A phenylalanine is the only aromatic residue in this site on a helix-turn-helix domain-containing protein from Streptomycetaceae. Its neighbors include leucines, glutamates and a proline-rich loop, and the binder is a 119-residue nanobody.

Target sequence: MTTAIAPSARVLCTVEAAAELLSLGRSTVYELMAAGELPFVKVGRARRIRRTDVDAFAAQLPPQPV

Starting nanobody: QVKLEESGGGLVQAGRSLRLSCAASEHISSLSKMGWFRQAPGKERESVAVIVLSVGLLSYADSVKGRFTISRDNAKKTLYLQMNSLKPEDTAVYYCAAKSKGAPGWNSWGQGTQVTVSS

Predicted starting complex, target first:
Amino acid sequence: MTTAIAPSARVLCTVEAAAELLSLGRSTVYELMAAGELPFVKVGRARRIRRTDVDAFAAQLPPQPV
Amino acid sequence: QVKLEESGGGLVQAGRSLRLSCAASEHISSLSKMGWFRQAPGKERESVAVIVLSVGLLSYADSVKGRFTISRDNAKKTLYLQMNSLKPEDTAVYYCAAKSKGAPGWNSWGQGTQVTVSS
């Protein structure tokens, strides 16, 4: 694992990673994917979400204070 | 492309309430999100409240959470913003906005309605 890309540098996120990044439940992320609000790709049978799509979705919501 | 028209703005005393309405020209089934934004003089426009229409997810700016409520009436093609416990810092032009399904971002905007809160 010493040569693996760091999680913060990965282009593709698991559904669980996307949920953590957005502070949403996994079921909500699945609903967003099904509704077309959060685009995803398939790698084999696994669904993955581009980090840029996670960031774009978050950018469309009101910002929260620190 | 949907057309949006805001109404319900005005001058109110601090602590009072207003309800803004946003009439849409067509059924909101073609939209992915709707929201309310505001712009105070000399400041950048900021997002206030957003609804993700397909899943009903609501998101609010922290400065309005607990005081403002976004809602919709699909039959009337209308988005609402109930603004309670208004403060002078809520003074701004309020805009209704929508994002069409498939669009890269917010692509429909109303003309804005002025809300002025006096102390």

All structures and binding effects here are computed estimates, untested by experiment. Numbering is sequential along each chain, not an antibody scheme. Each candidate is made from, and compared with, the parent sequence, the best design so far.

How would binding shift with V55L+L57M? In the binder's CDR2, Val55 rests against target Glu31 and Leu32, while Leu57 grazes target Phe57.

Prediction: It would likely weaken greatly. No reliable pose emerges, so contacts cannot show which change is responsible.

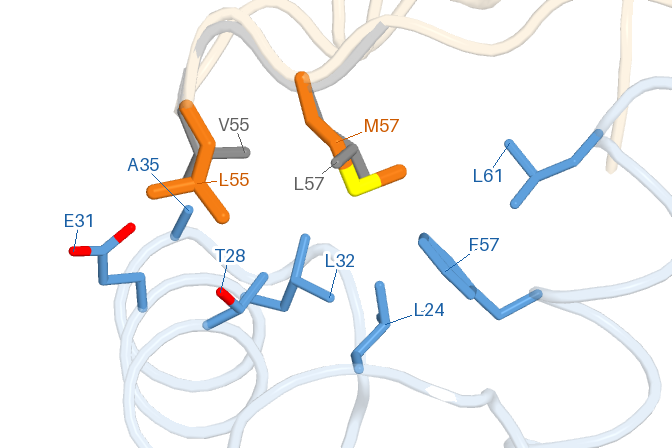
V55L+L57M overlaid on the parent pose near target Glu31, Leu32 and Phe57, with old side chains gray, new ones orange and target residues blue. Each close-up shows one of several predicted models, with close polar atoms joined by dashes; the description keeps to bonds found in a majority of the models.

Is K33M affinity-enhancing, affinity-reducing or neutral? Lys33 in CDR1 forms a salt bridge with target Glu37 and lies against target Phe57 and Gln60.

Prediction: Affinity-enhancing, and K33M joins the parent sequence. Met33 gives up the salt bridge but keeps both other contacts. A flexible, uncharged side chain probably suits the aromatic ring better, and an exposed salt bridge is often worth little.

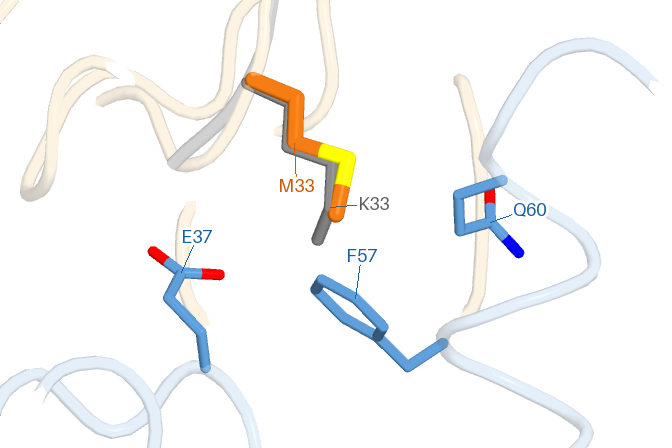
K33M beside target Glu37, Phe57 and Gln60.

Is binding preserved with V50S+W106H? Val50 in CDR2 sits against target Leu61 and Pro62, and Trp106 in CDR3 hydrogen-bonds to target Gln60.

Prediction: No, it is sharply reduced. The binder's placement becomes uncertain. Serine may be too small and polar for the leucine-proline surface, though histidine could also contribute.

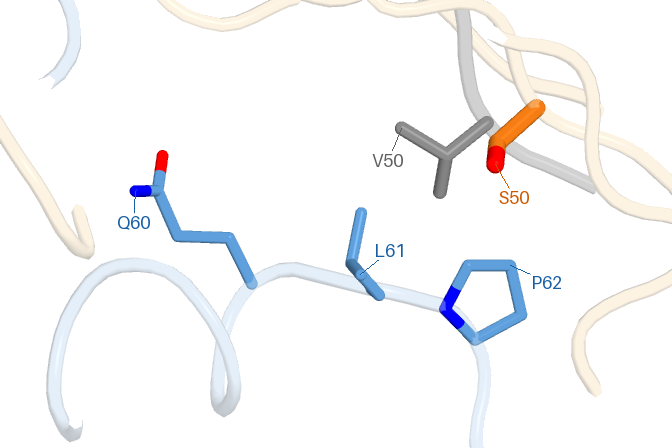
V50S beside target Gln60, Leu61 and Pro62.

Is binding gained or reduced with V50A+V55L? In CDR2, Val50 meets target Leu61 and Pro62, and Val55 meets target Glu31 and Leu32.

Prediction: Greatly reduced. Ala50 keeps only Pro62, Leu55 retains both partners, and binder Trp106 gains a hydrogen bond to the backbone of target Gln60. Uncovering Leu61 is a plausible cost, but neither change is isolated.

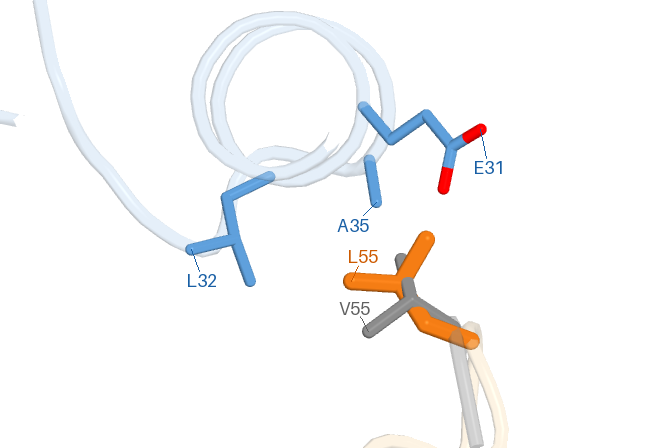
V55L beside target Glu31, Leu32 and Ala35.

How would binding shift with V50N+K99N? Binder Val50 covers target Leu61 and Pro62, while Lys99 in CDR3 leans on target Gln60.

Prediction: It would likely weaken greatly. The modeled complex is too uncertain to read. A polar amide may be a poor substitute for valine, and the shorter Asn99 might not reach Gln60.

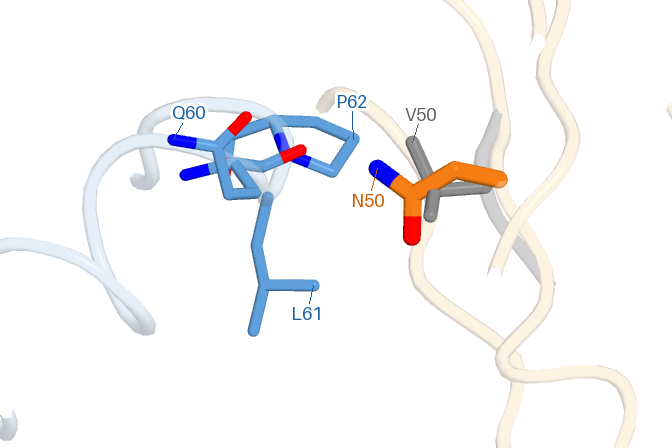
V50N overlaid on the parent pose near target Gln60, Leu61 and Pro62.

Is S54I+S59E affinity-enhancing, affinity-reducing or neutral? In CDR2, Ser54 brushes target Ala35 and Glu37, and Ser59 contacts target Leu61.

Prediction: Strongly affinity-reducing. Ile54 settles against Ala35 and Glu37, while Glu59 shifts to target Pro62. New contacts include a salt bridge from binder Lys99 to Glu37, but binder Val50 loses Leu61 and binder Val52 loses target Glu37 and Phe57. The lost nonpolar packing may outweigh the gains.

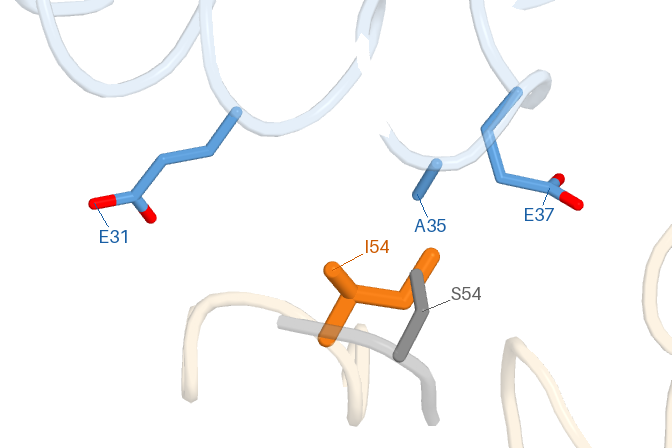
S54I beside target Glu31, Ala35 and Glu37.

Is binding preserved with V50A+V52T? In CDR2, Val50 touches target Leu61 and Pro62, and Val52 touches target Glu37 and Phe57.

Prediction: No, it falls steeply. There is no dependable pose. Both changes remove hydrophobic surface, which probably leaves the target's nonpolar residues less well covered.

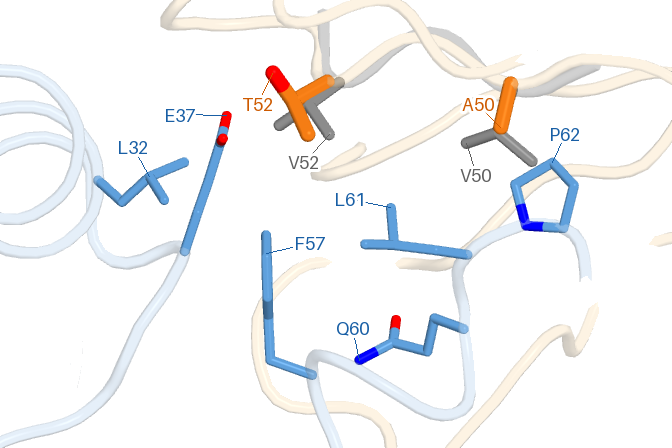
V50A+V52T near target Glu37, Phe57, Leu61 and Pro62.

Is binding gained or reduced with P104D? Pro104 in CDR3 only skims target Gln60.

Prediction: Neither; it is about unchanged, and the parent sequence stays. Asp104 makes no lasting target contact, so its charge probably remains in solvent.

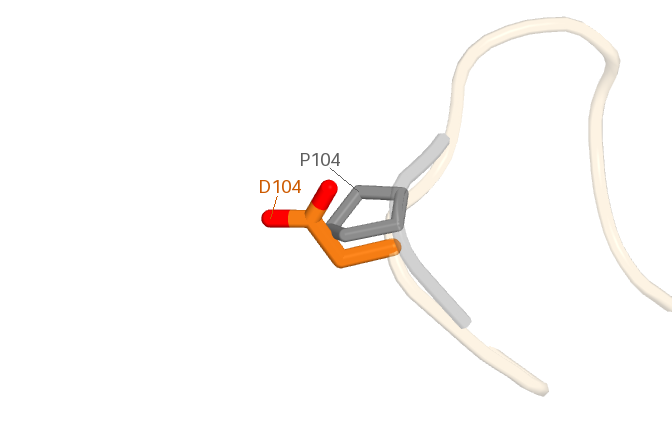
P104D, with no target residue close enough to draw.

How would binding shift with L53P+W106F? Leu53 in CDR2 has no consistent target contact, and Trp106 in CDR3 hydrogen-bonds to target Gln60.

Prediction: It would probably strengthen, and both changes are carried forward. Phe106 rests against Gln60 without that hydrogen bond, Pro53 stays off the target, and binder Val52 loosens from target Glu37 and Phe57. Proline may stiffen the loop, or the smaller ring may fit better; the contacts do not settle it.

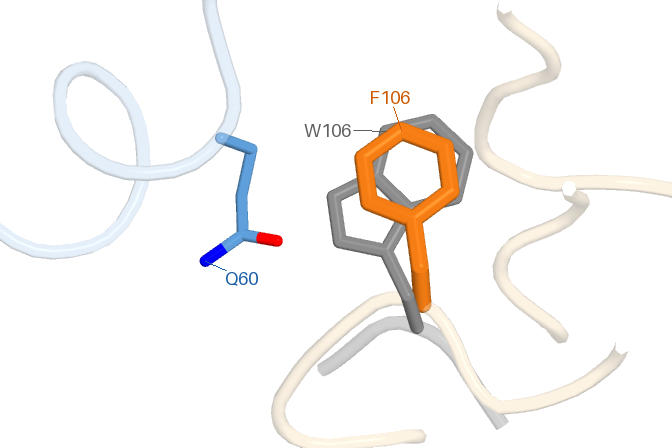
W106F beside target Gln60.

Is V52Y affinity-enhancing, affinity-reducing or neutral? Val52 in CDR2 now makes only light contact with target Leu32, Glu37 and Phe57.

Prediction: Strongly affinity-reducing. No convincing complex results. Light contact need not mean spare room, and tyrosine is probably too bulky here.

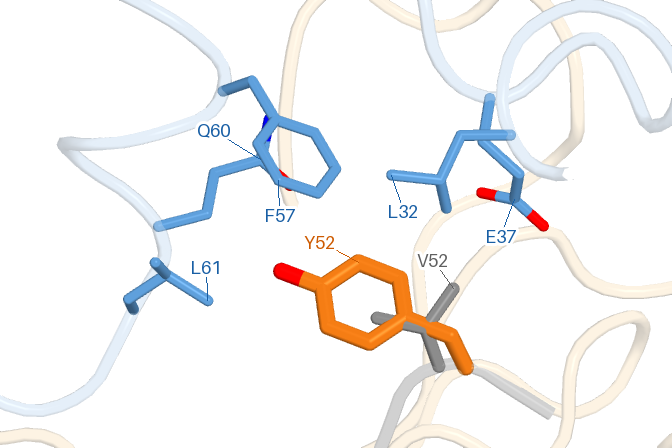
V52Y near target Leu32, Glu37 and Phe57.

Is binding preserved with M33L+V52I? Met33 in CDR1 lies along target Phe57 and Gln60, and binder Val52 grazes target Leu32, Glu37 and Phe57.

Prediction: No, it is greatly reduced. The pose is unresolved. Both changes stay hydrophobic, which suggests a shape problem: leucine's branch or isoleucine's extra carbon may crowd Phe57.

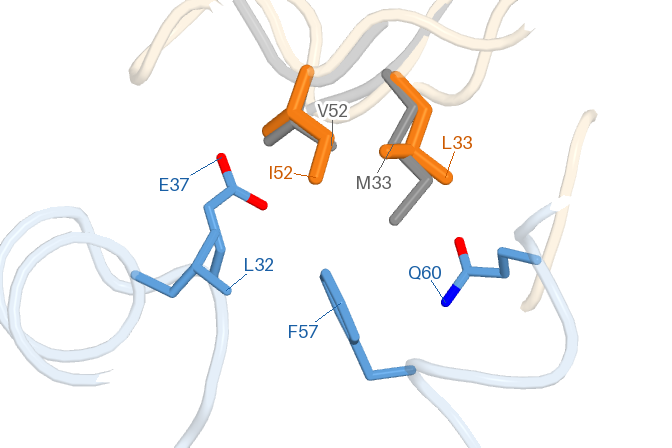
M33L+V52I near target Leu32, Glu37, Phe57 and Gln60.

Is binding gained or reduced with V50T+S54R? In CDR2, Val50 contacts target Leu61 and Pro62, while Ser54 just reaches target Ala35 and Glu37.

Prediction: Sharply reduced. Arg54 forms a salt bridge with Glu37, and binder Val52 regains target Glu37 and Phe57. However, Thr50 loses Leu61 and binder Met33 loses Phe57. Again, a charge pair seems unable to repay lost packing.

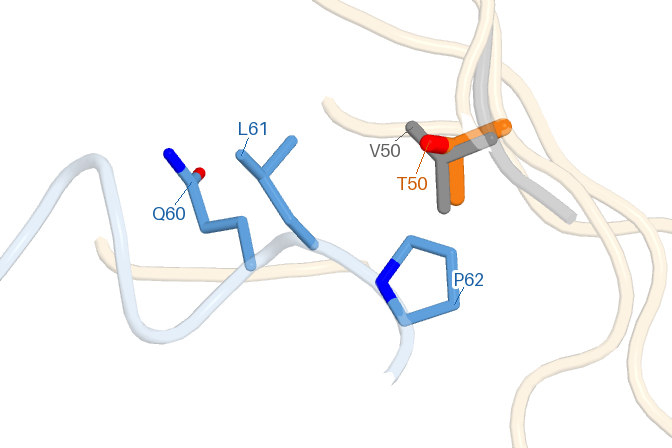
V50T beside target Gln60, Leu61 and Pro62.

How would binding shift with N107D? Asn107 in CDR3 has no stable partner on the target.

Prediction: It would probably not shift, and the change is not kept. Asp107 also lacks a partner, which may explain the tolerance. Binder Pro104 gains a backbone hydrogen bond to target Gln60 without evident benefit.

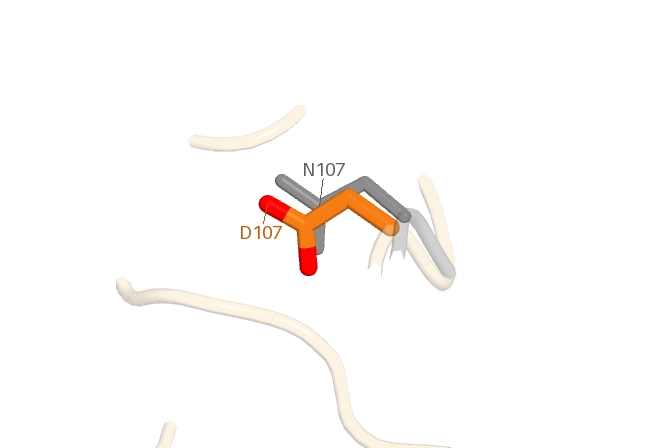
N107D, with no target residue near enough to show.

Is P104Y+F106M affinity-enhancing, affinity-reducing or neutral? In CDR3, Pro104 brushes target Gln60 and Phe106 presses against it.

Prediction: Strongly affinity-reducing. Tyr104 finds no steady partner, and Met106 makes a backbone hydrogen bond to Gln60. Binder Leu57 loses target Leu24, and framework Lys65 loses its hydrogen bond to target Gln64. These distant losses suggest that one or both changes reseat the binder.

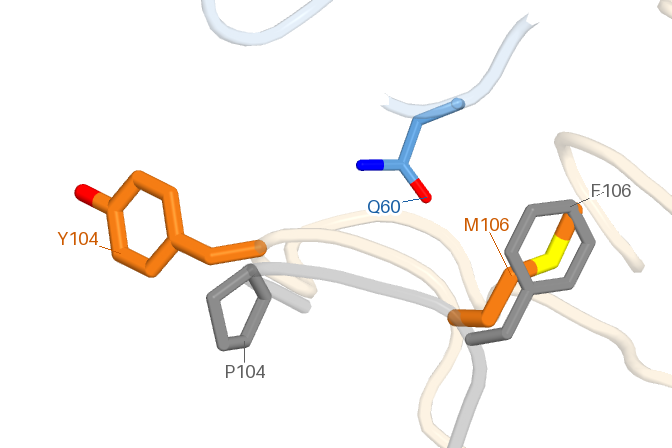
P104Y+F106M near target Gln60.

Is binding preserved with V55L+L57V? In CDR2, Val55 meets target Glu31 and Leu32, and Leu57 now rests on target Leu24 and Phe57.

Prediction: No, it drops steeply. The binder cannot be placed reliably. Valine may be too short at position 57, and leucine may have an unsuitable shape at 55.

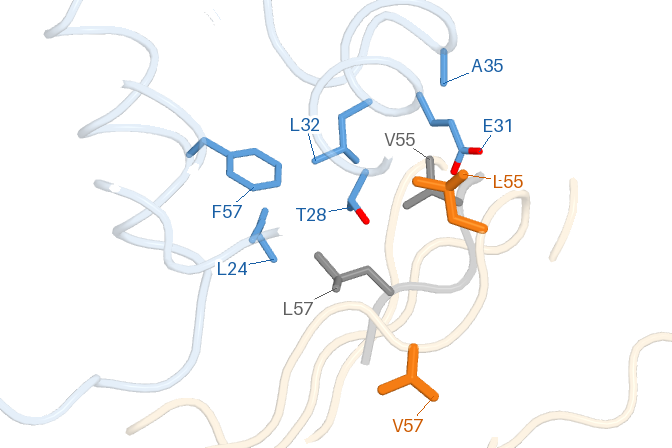
V55L+L57V near target Leu24, Glu31, Leu32 and Phe57.

Is binding gained or reduced with S59D? Ser59 in CDR2 sits against target Leu61.

Prediction: Greatly reduced. Asp59 contacts target Pro62 instead, and binder Val50, Lys65 and Phe106 lose their respective contacts with target Leu61, Gln64 and Gln60. Glutamate moves the same way at this position, suggesting that a carboxylate is poorly tolerated against Leu61.

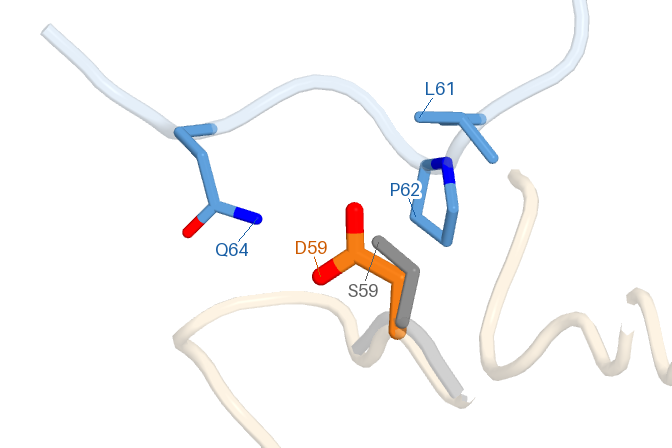
S59D beside target Leu61, Pro62 and Gln64.

How would binding shift with V55I+G56D? In CDR2, Val55 lies against target Glu31 and Leu32, while Gly56 has no regular target contact.

Prediction: It would probably strengthen, and both changes enter the parent sequence. Ile55 keeps both partners, Asp56 stays free of the target, and binder Leu57 gains target Thr28. Isoleucine adds bulk while keeping valine's branch near the backbone, which may suit this helix, though Asp56 could instead help by restraining the loop.

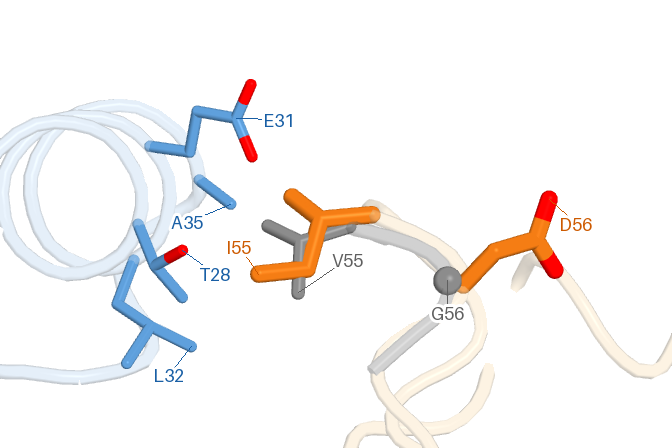
V55I+G56D near target Thr28, Glu31, Leu32 and Ala35.

Is S54K+L57A affinity-enhancing, affinity-reducing or neutral? In CDR2, Ser54 skims target Ala35 and Glu37, and Leu57 nestles against target Leu24, Thr28 and Leu32.

Prediction: Strongly affinity-reducing. No trustworthy pose remains. Alanine probably leaves a hydrophobic gap, although lysine may share the blame.

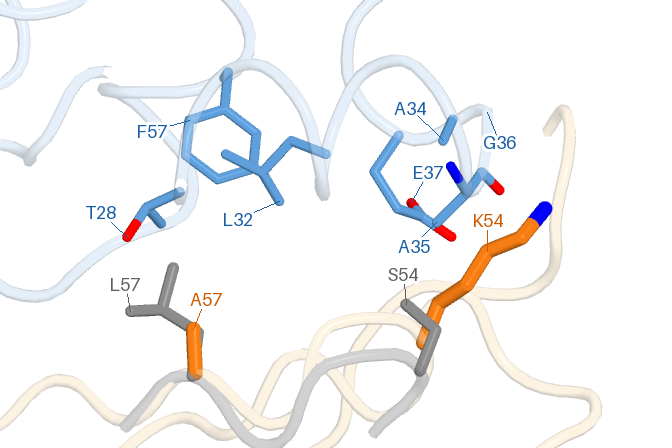
S54K+L57A overlaid on the parent pose near target Thr28, Leu32, Ala35 and Glu37.

The best design overall carries K33M+L53P+V55I+G56D+W106F. It is predicted to bind far better than the starting nanobody, with moderate confidence in the modeled interface.

Final nanobody: QVKLEESGGGLVQAGRSLRLSCAASEHISSLSMMGWFRQAPGKERESVAVIVPSIDLLSYADSVKGRFTISRDNAKKTLYLQMNSLKPEDTAVYYCAAKSKGAPGFNSWGQGTQVTVSS

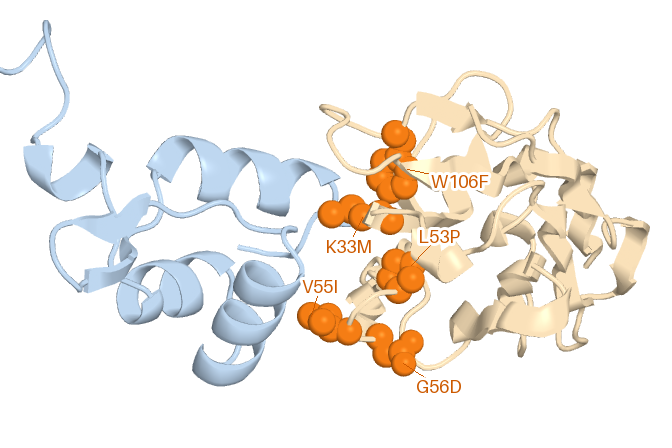
The whole final complex, with the target pale blue, the binder pale orange and side chains that differ from the start as orange spheres.

The predictions favor closely fitted, nonpolar side chains against this target. The clearest case is methionine at binder position 33, against target Phe57 and Gln60. They also favor a compact binder Val52 beside target Phe57 and, on evidence from paired changes only, Val50 on target Leu61 and Pro62, Ile55 on target Glu31 and Leu32, Leu57 on target Leu24, Thr28 and Leu32, and Phe106 on target Gln60. Binder Pro53 and Asp56 accompany predicted gains without steady contacts of their own.

Around this core, the final model places binder Ser32 at target Glu37 and binder Lys99 at target Gln60, while framework Ser47, Tyr60, Asp62 and Lys65 hold the target loop from Pro62 to Pro65. Binder positions 104 and 107 tolerate aspartate without benefit.

The predictions argue against an acid in place of binder Ser59 or a bulky ring at 52. Less directly, they disfavor smaller or polar residues at 50, large ones at 54, leucine at 55, any tested replacement of Leu57, and salt bridges to target Glu37 that come at the expense of hydrophobic packing.